# Reading a minibinder's interface with Golgi-associated plant pathogenesis-related protein 1

The target is Golgi-associated plant pathogenesis-related protein 1 from Neopterygii, possibly a single domain of it. Its binding site is an exposed β-strand surrounded by loops and short stretches of helix.

Target sequence: MGKSASKQFAEEVLRTHNEYRKKHQAPPLKLSSKLSREASRYAESLASTRILKHSVESSRGSCGENLAWASYDQPGKDVVDRWYDEVKQYNFNRPGFSSGTGHFTAMVWKSSNKLGIGKAIASDGSSFVVARYFPAGNITNQGHFENNVLPAKTAAPTS

Starting minibinder, 77 residues: VSRRIVRRLRPPLRSITPRGFFAAAGLRPPGPGSRAAVDMTMDREEVPIRLRVVYADGTRAEATLEYTREEYERALR

In silico complex, binder last:
């Protein structure tokens, strides 16, 4: 039912994020119920209009934000895997924001520690997913990407 | 079907909805049995919109639409 499925979705999104963050030497995110409530309200707004647009909160830098739409009710793992796939395009030798990598970098941003997640189903059966990250990542000032988006690493300690 | 990246400097953005984005990219609309997705993240200079679809026959397509922030905001209602 609604609340149980919603909690299961959020837990799947969180778990999958933290698996990828571990690969990239980022501490795990914690699910914030306040941030998730805000993300859910925003997802409902998007679903009601079917407009795909970033929130004012993210635009002014109060949080990071990843948005997804799918023509079907999308599982949490599928959403996160799709965002993470951008790692293939990220050049760790030239850290910085580049087109087609921003979902990945927001997900693994080392200094972000909270996740809010919301999903809403539109009347046509499509789904809108809002993920919010706090503190906001994807800061383009010099040094921030190289310090916060680390290469994938084995479990072994560095020398 | 091959991968496509579509870049438009002044596209006719008649709708800022997932359906409108597929039309702007010149991709066939996702029909019944298709699995389509659109992803958007925050970018200060551009609004990259990434489209992916697996059609019912199993073929795949991708596109990226890139508008300036000004172009996209002008298209909002």

The binder's first strand, Arg35 to Met40, pairs with the target's strand through backbone hydrogen bonds. Each design below adds one mutation to the current lead, the best design so far. All structures are computed and all outcomes are predictions drawn from them, not measurements.

## The start of the paired strand and its neighbors

The A36P variant shows reduced predicted binding to the target. Binder Ala36 rests against target Trp69 and hydrogen-bonds through its backbone to Ser71. Proline keeps the backbone pairing but loses the bond to the Ser71 side chain, plausibly because it has no amide hydrogen to donate.

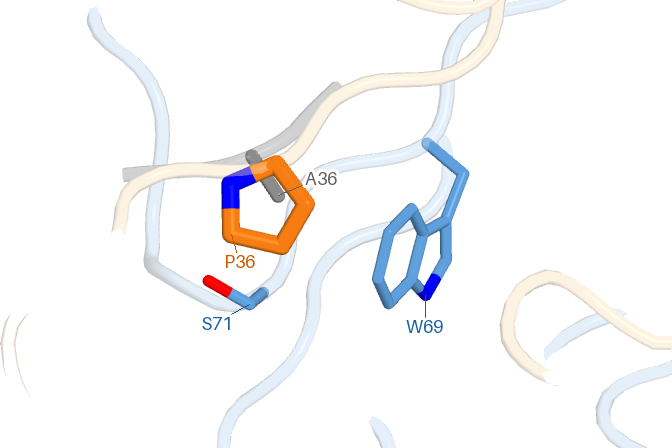
A36P beside target Trp69 and Ser71, with the old side chain gray, the new one orange and target residues blue. Throughout, dashed lines are the polar contacts of just the one model drawn; some don't hold up in repeat predictions, and the text doesn't count them.

Once F22S is made, the modeled interaction is undermined. Phe22, in the binder's first helix, only grazes target Trp69, and serine makes no steady contact. So little is lost directly that the ring may matter more for holding the helix in position.

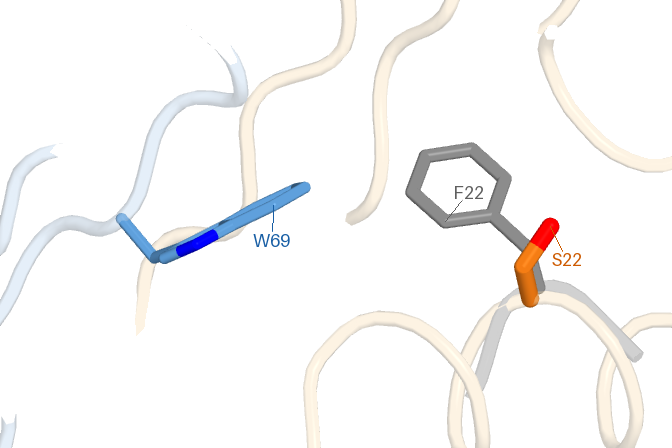
F22S near target Trp69.

Against the current lead, the S34D variant wins on predicted affinity and is carried forward. Binder Ser34, in the loop before the strand, hardly reaches target Ser71, whereas Asp34 hydrogen-bonds to it through the backbone. The carboxylate may help indirectly, by shaping the loop or changing its charge.

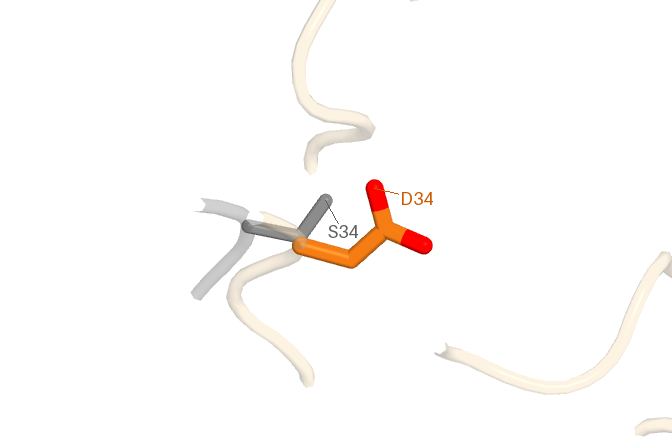
S34D, with no target residue close enough to be drawn.

## The strand and loops around target Leu52 and His103

The T41I complex is predicted to hold about as tightly as the current lead, so threonine stays. Binder Thr41, just past the strand, hydrogen-bonds with target His54, Asn66, Gly102 and His103. Isoleucine gives up those bonds but nestles against Asn66, Gly102 and His103, so packing by a similarly branched side chain may compensate.

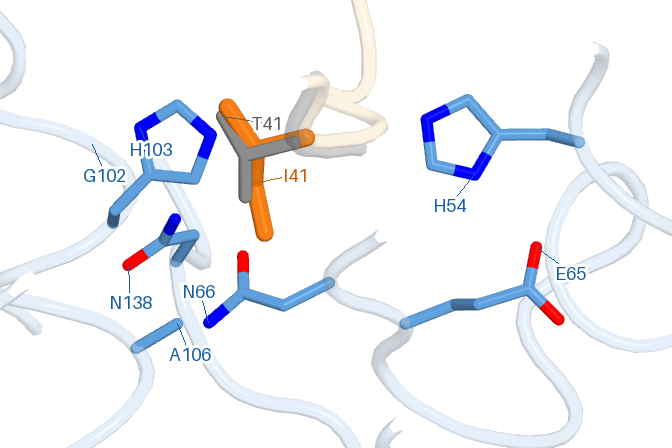
T41I among target His54, Asn66, Gly102 and His103.

What T17W produces is essentially unaltered predicted binding, and it is not kept. Either residue in this binder loop leans on target Arg50. Nearby, binder Arg19 gains contact with target Trp69, while binder Ile16 and Phe21 lose contacts with target Leu52, shifts that may cancel out.

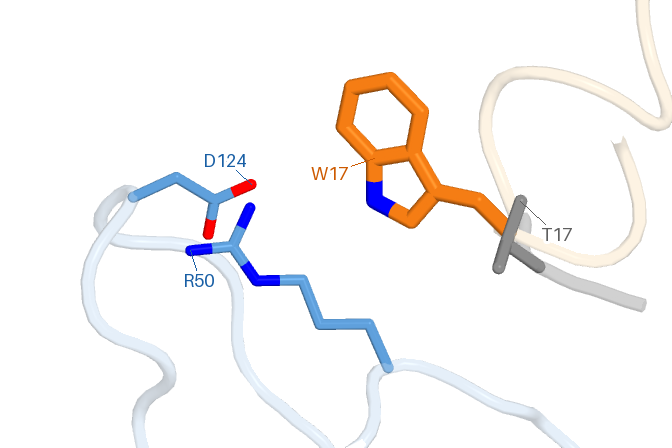
T17W beside target Arg50 and Asp124.

The V38I variant brings no predicted gain or loss, so valine remains. Both residues lie against target Leu52 and Trp69 and pair with the Trp69 backbone. Both are also β-branched and hydrophobic, well suited to a strand, and the extra carbon finds no new partner.

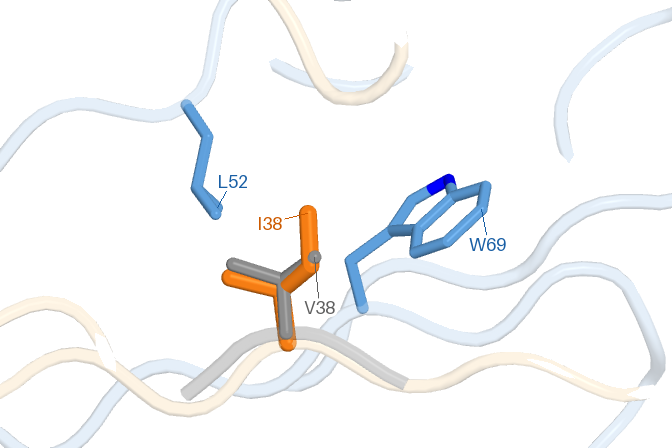
V38I with target Leu52 and Trp69.

The D43S variant shows improved predicted binding and becomes the current lead. Serine touches target Phe97 as aspartate does, but its neighbors in the binder loop change partners. Binder Met42 trades a backbone hydrogen bond to target His54 for one to Asn138, and binder Glu45 bonds to target Thr140. A small, uncharged residue may let the loop settle against this rim.

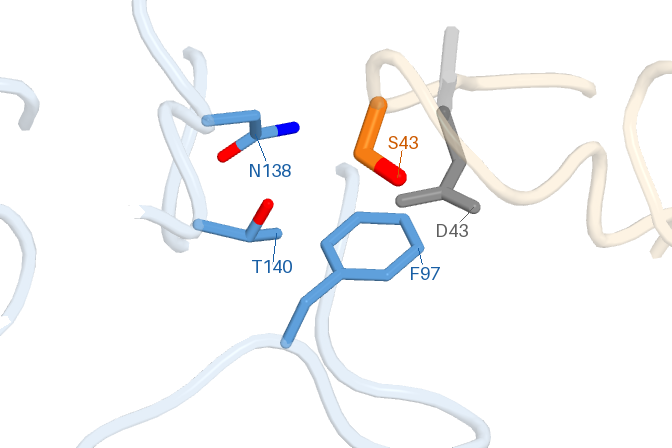
D43S near target Phe97, Asn138 and Thr140.

Once M40Y is made, the predicted interaction is severely undermined. Binder Met40 sits among target Leu52, Lys53, His54 and Leu67. Tyrosine keeps these neighbors and the backbone bonds, but binder Thr41 loses its bond to target Gly102, and binder Met42 leaves target Ser58 and Ser59. Despite new contacts elsewhere, the rigid ring probably fits poorly where flexible methionine adapts, displacing the adjoining loop.

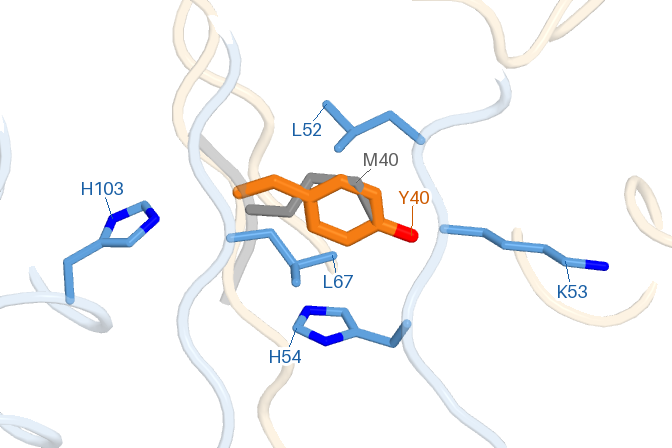
M40Y among target Leu52, Lys53, His54, Leu67 and His103.

Against the current lead, the S43F variant loses on predicted affinity. Phenylalanine reaches beyond target Phe97 to Gly102, Asn138 and Phe145, yet binder Glu45 loses its hold on target Thr140. Touching more of the target is not necessarily better, and of the residues seen here, small, neutral serine seems to suit the loop best.

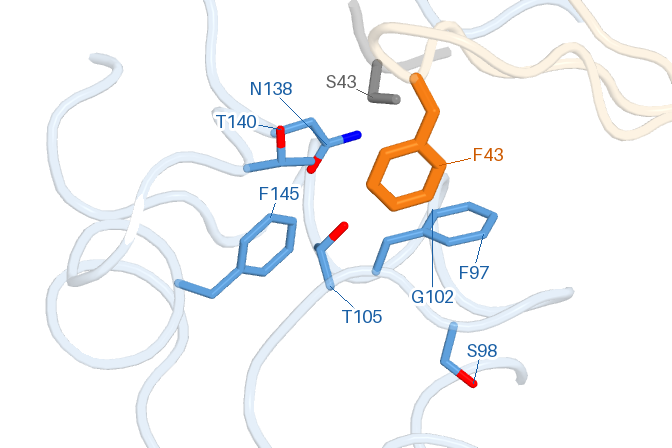
S43F with target Phe97, Gly102, Asn138, Thr140 and Phe145.

## Polar patches around the site

The R69E complex is predicted to hold less tightly than the current lead. Arg69, in the binder's second helix, lies against target Ser59 and hydrogen-bonds to its backbone. Glutamate is shorter, cannot donate such a bond and only brushes Ser59. The binder's links to target Asn138 and Thr140 also disappear, which may add to the cost.

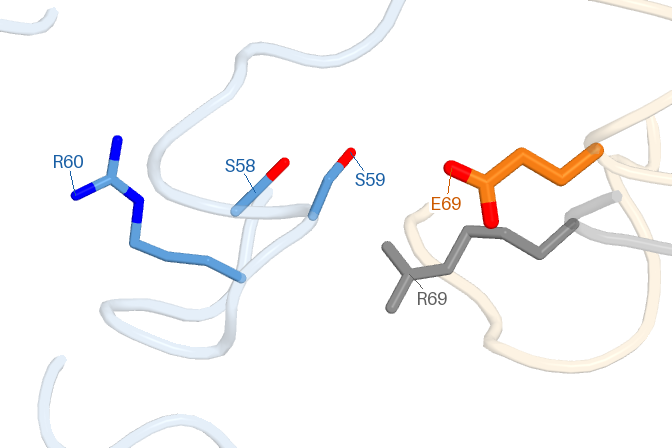
R69E near target Ser58, Ser59 and Arg60.

What D39L produces is weaker predicted binding. Asp39, on the binder's paired strand, forms a salt bridge with target Arg82 and a hydrogen bond to Trp83. Leucine is similar in size and even adds contact with target Ala68, but it can make neither polar interaction, which likely explains the loss.

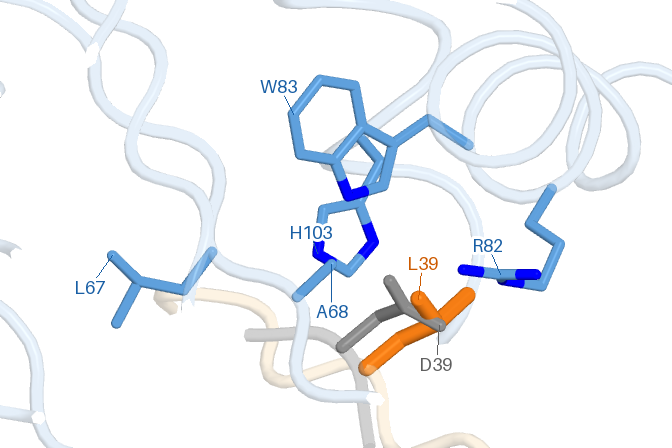
D39L among target Ala68, Arg82, Trp83 and His103.

The T64I variant is a keeper, predicted to bind the target better. Thr64, on the binder's third strand, scarcely meets target Ser99, while isoleucine sits against it. Binder Pro48 and Glu66 also close in on Ser99, and binder Arg50 bonds to the backbone of target Gly100. The larger nonpolar side chain seems to seat this face of the sheet, outweighing a lost bond from binder Tyr72 to target Leu52.

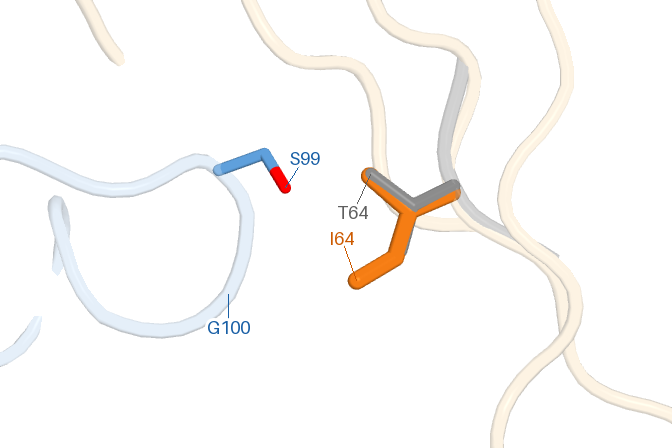
T64I beside target Ser99 and Gly100.

The R44E variant shows essentially unchanged predicted binding and is set aside. Arg44, in a binder loop, just skims target Asn141, whereas glutamate hydrogen-bonds to target Thr140. Binder Glu45 loses that same partner, so one glutamate apparently just replaces the other.

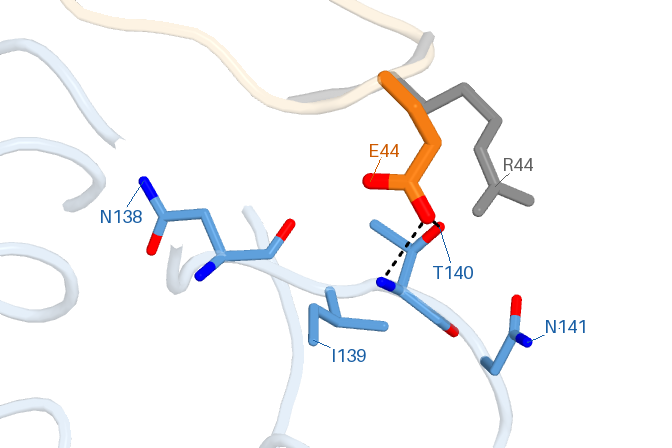
R44E near target Asn138, Ile139, Thr140 and Asn141.

## Across the binder's sheet

Once A36Y is made, the modeled interaction is weakened. Tyrosine keeps the backbone bonds to target Ser71 but lies against Ala70 and Ser71 instead of Trp69. Binder Val38 also loses Trp69, and binder Asp34 loses its bond to Ser71. Together with proline, this suggests that position 36 needs a small residue with an ordinary backbone.

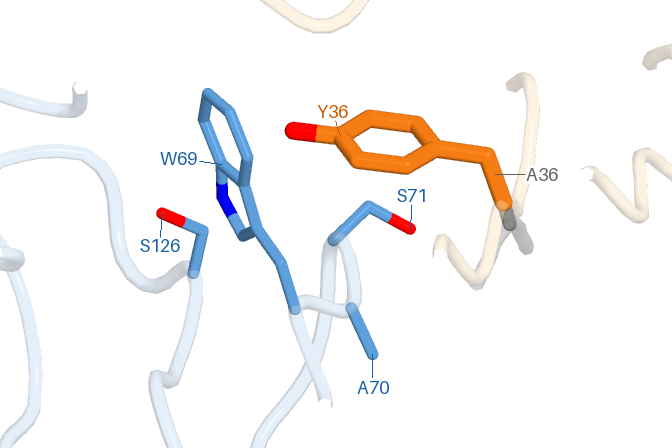
A36Y with target Trp69, Ala70 and Ser71.

Against the current lead, the D34R variant loses on computed affinity. Arginine retains the backbone hydrogen bond to target Ser71, so local contacts do not explain the result. The charge reversal may matter, as may more distant shifts at binder Pro18 and Tyr72.

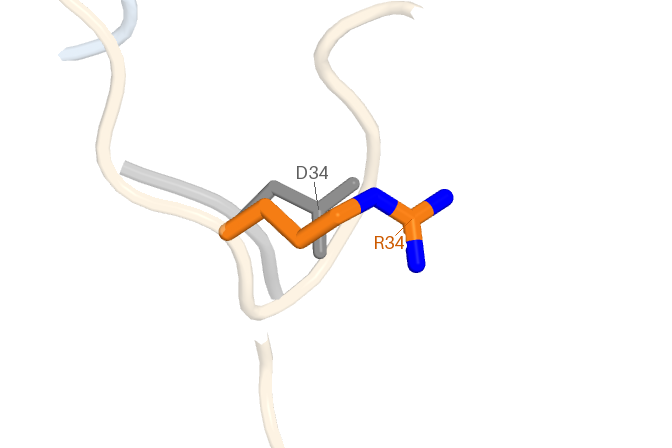
D34R, with no target residue near enough to be shown.

The R35F complex is expected to hold about as tightly as the current lead, so arginine stays. Both side chains rest on target Tyr72, whose ring can accept either arginine's long chain or another aromatic group. Contacts shift around target Ser99 and Gly102 with no clear net effect.

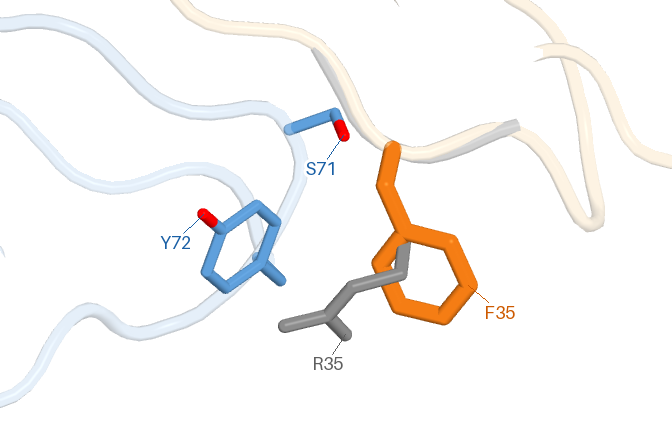
R35F beside target Ser71 and Tyr72.

P48S leaves predicted binding about the same and is not adopted. Pro48, on the binder's second strand, touches target Phe97 and Ser99, while serine keeps only Phe97. Binder Ile64 also parts from Ser99, a caution against crediting that contact alone for the gain from T64I.

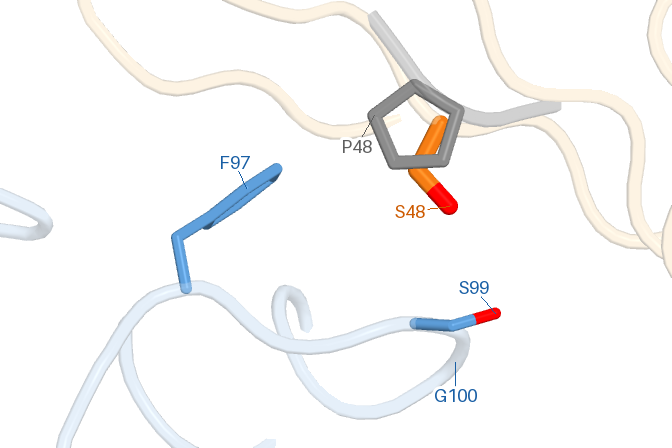
P48S near target Phe97, Ser99 and Gly100.

The D39W variant is one to drop, predicted to bind far worse. Like leucine, tryptophan forfeits the salt bridge to target Arg82 and the hydrogen bond to Trp83. It also loses target His103, while binder Met40 slips from target His54. Its bulk probably disturbs the strand on top of removing the charge pair.

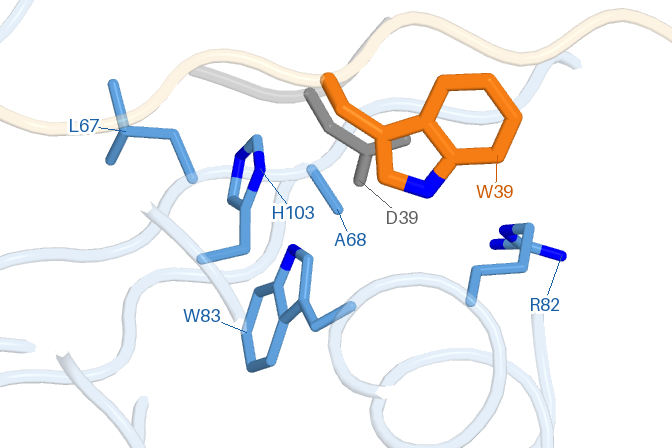
D39W among target Arg82, Trp83 and His103.

## The whole interface

The best design overall combines S34D, D43S and T64I, and its predicted binding is far better than that of the start.

Final sequence: VSRRIVRRLRPPLRSITPRGFFAAAGLRPPGPGDRAAVDMTMSREEVPIRLRVVYADGTRAEAILEYTREEYERALR

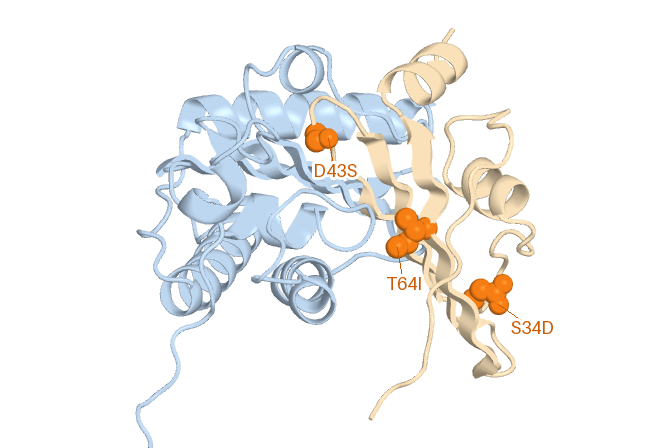
The final complex, with the target pale blue, the binder pale orange and side chains that differ from the start as orange spheres.

The predictions favor a binder strand paired with the target from Leu67 to Ser71, bearing side chains matched to their surroundings. On the binder, that means a small alanine at 36, a branched hydrophobic residue at 38, aspartate at 39 facing target Arg82 and Trp83, and flexible methionine at 40.

Around that strand, they favor a binder with phenylalanine at 22, aspartate at 34, a small neutral residue at 43, isoleucine at 64 and arginine at 69 to reach the backbone of target Ser59. Binder positions 17, 35, 38, 41, 44 and 48 accept the mutations tried without clear benefit.

The changes to avoid in the binder are, above all, large aromatic residues at 39 and 40. The predictions also disfavor proline or bulk at 36, bulk at 43, loss of the ring at 22 or the charge at 39, and charge reversal at 34 or 69.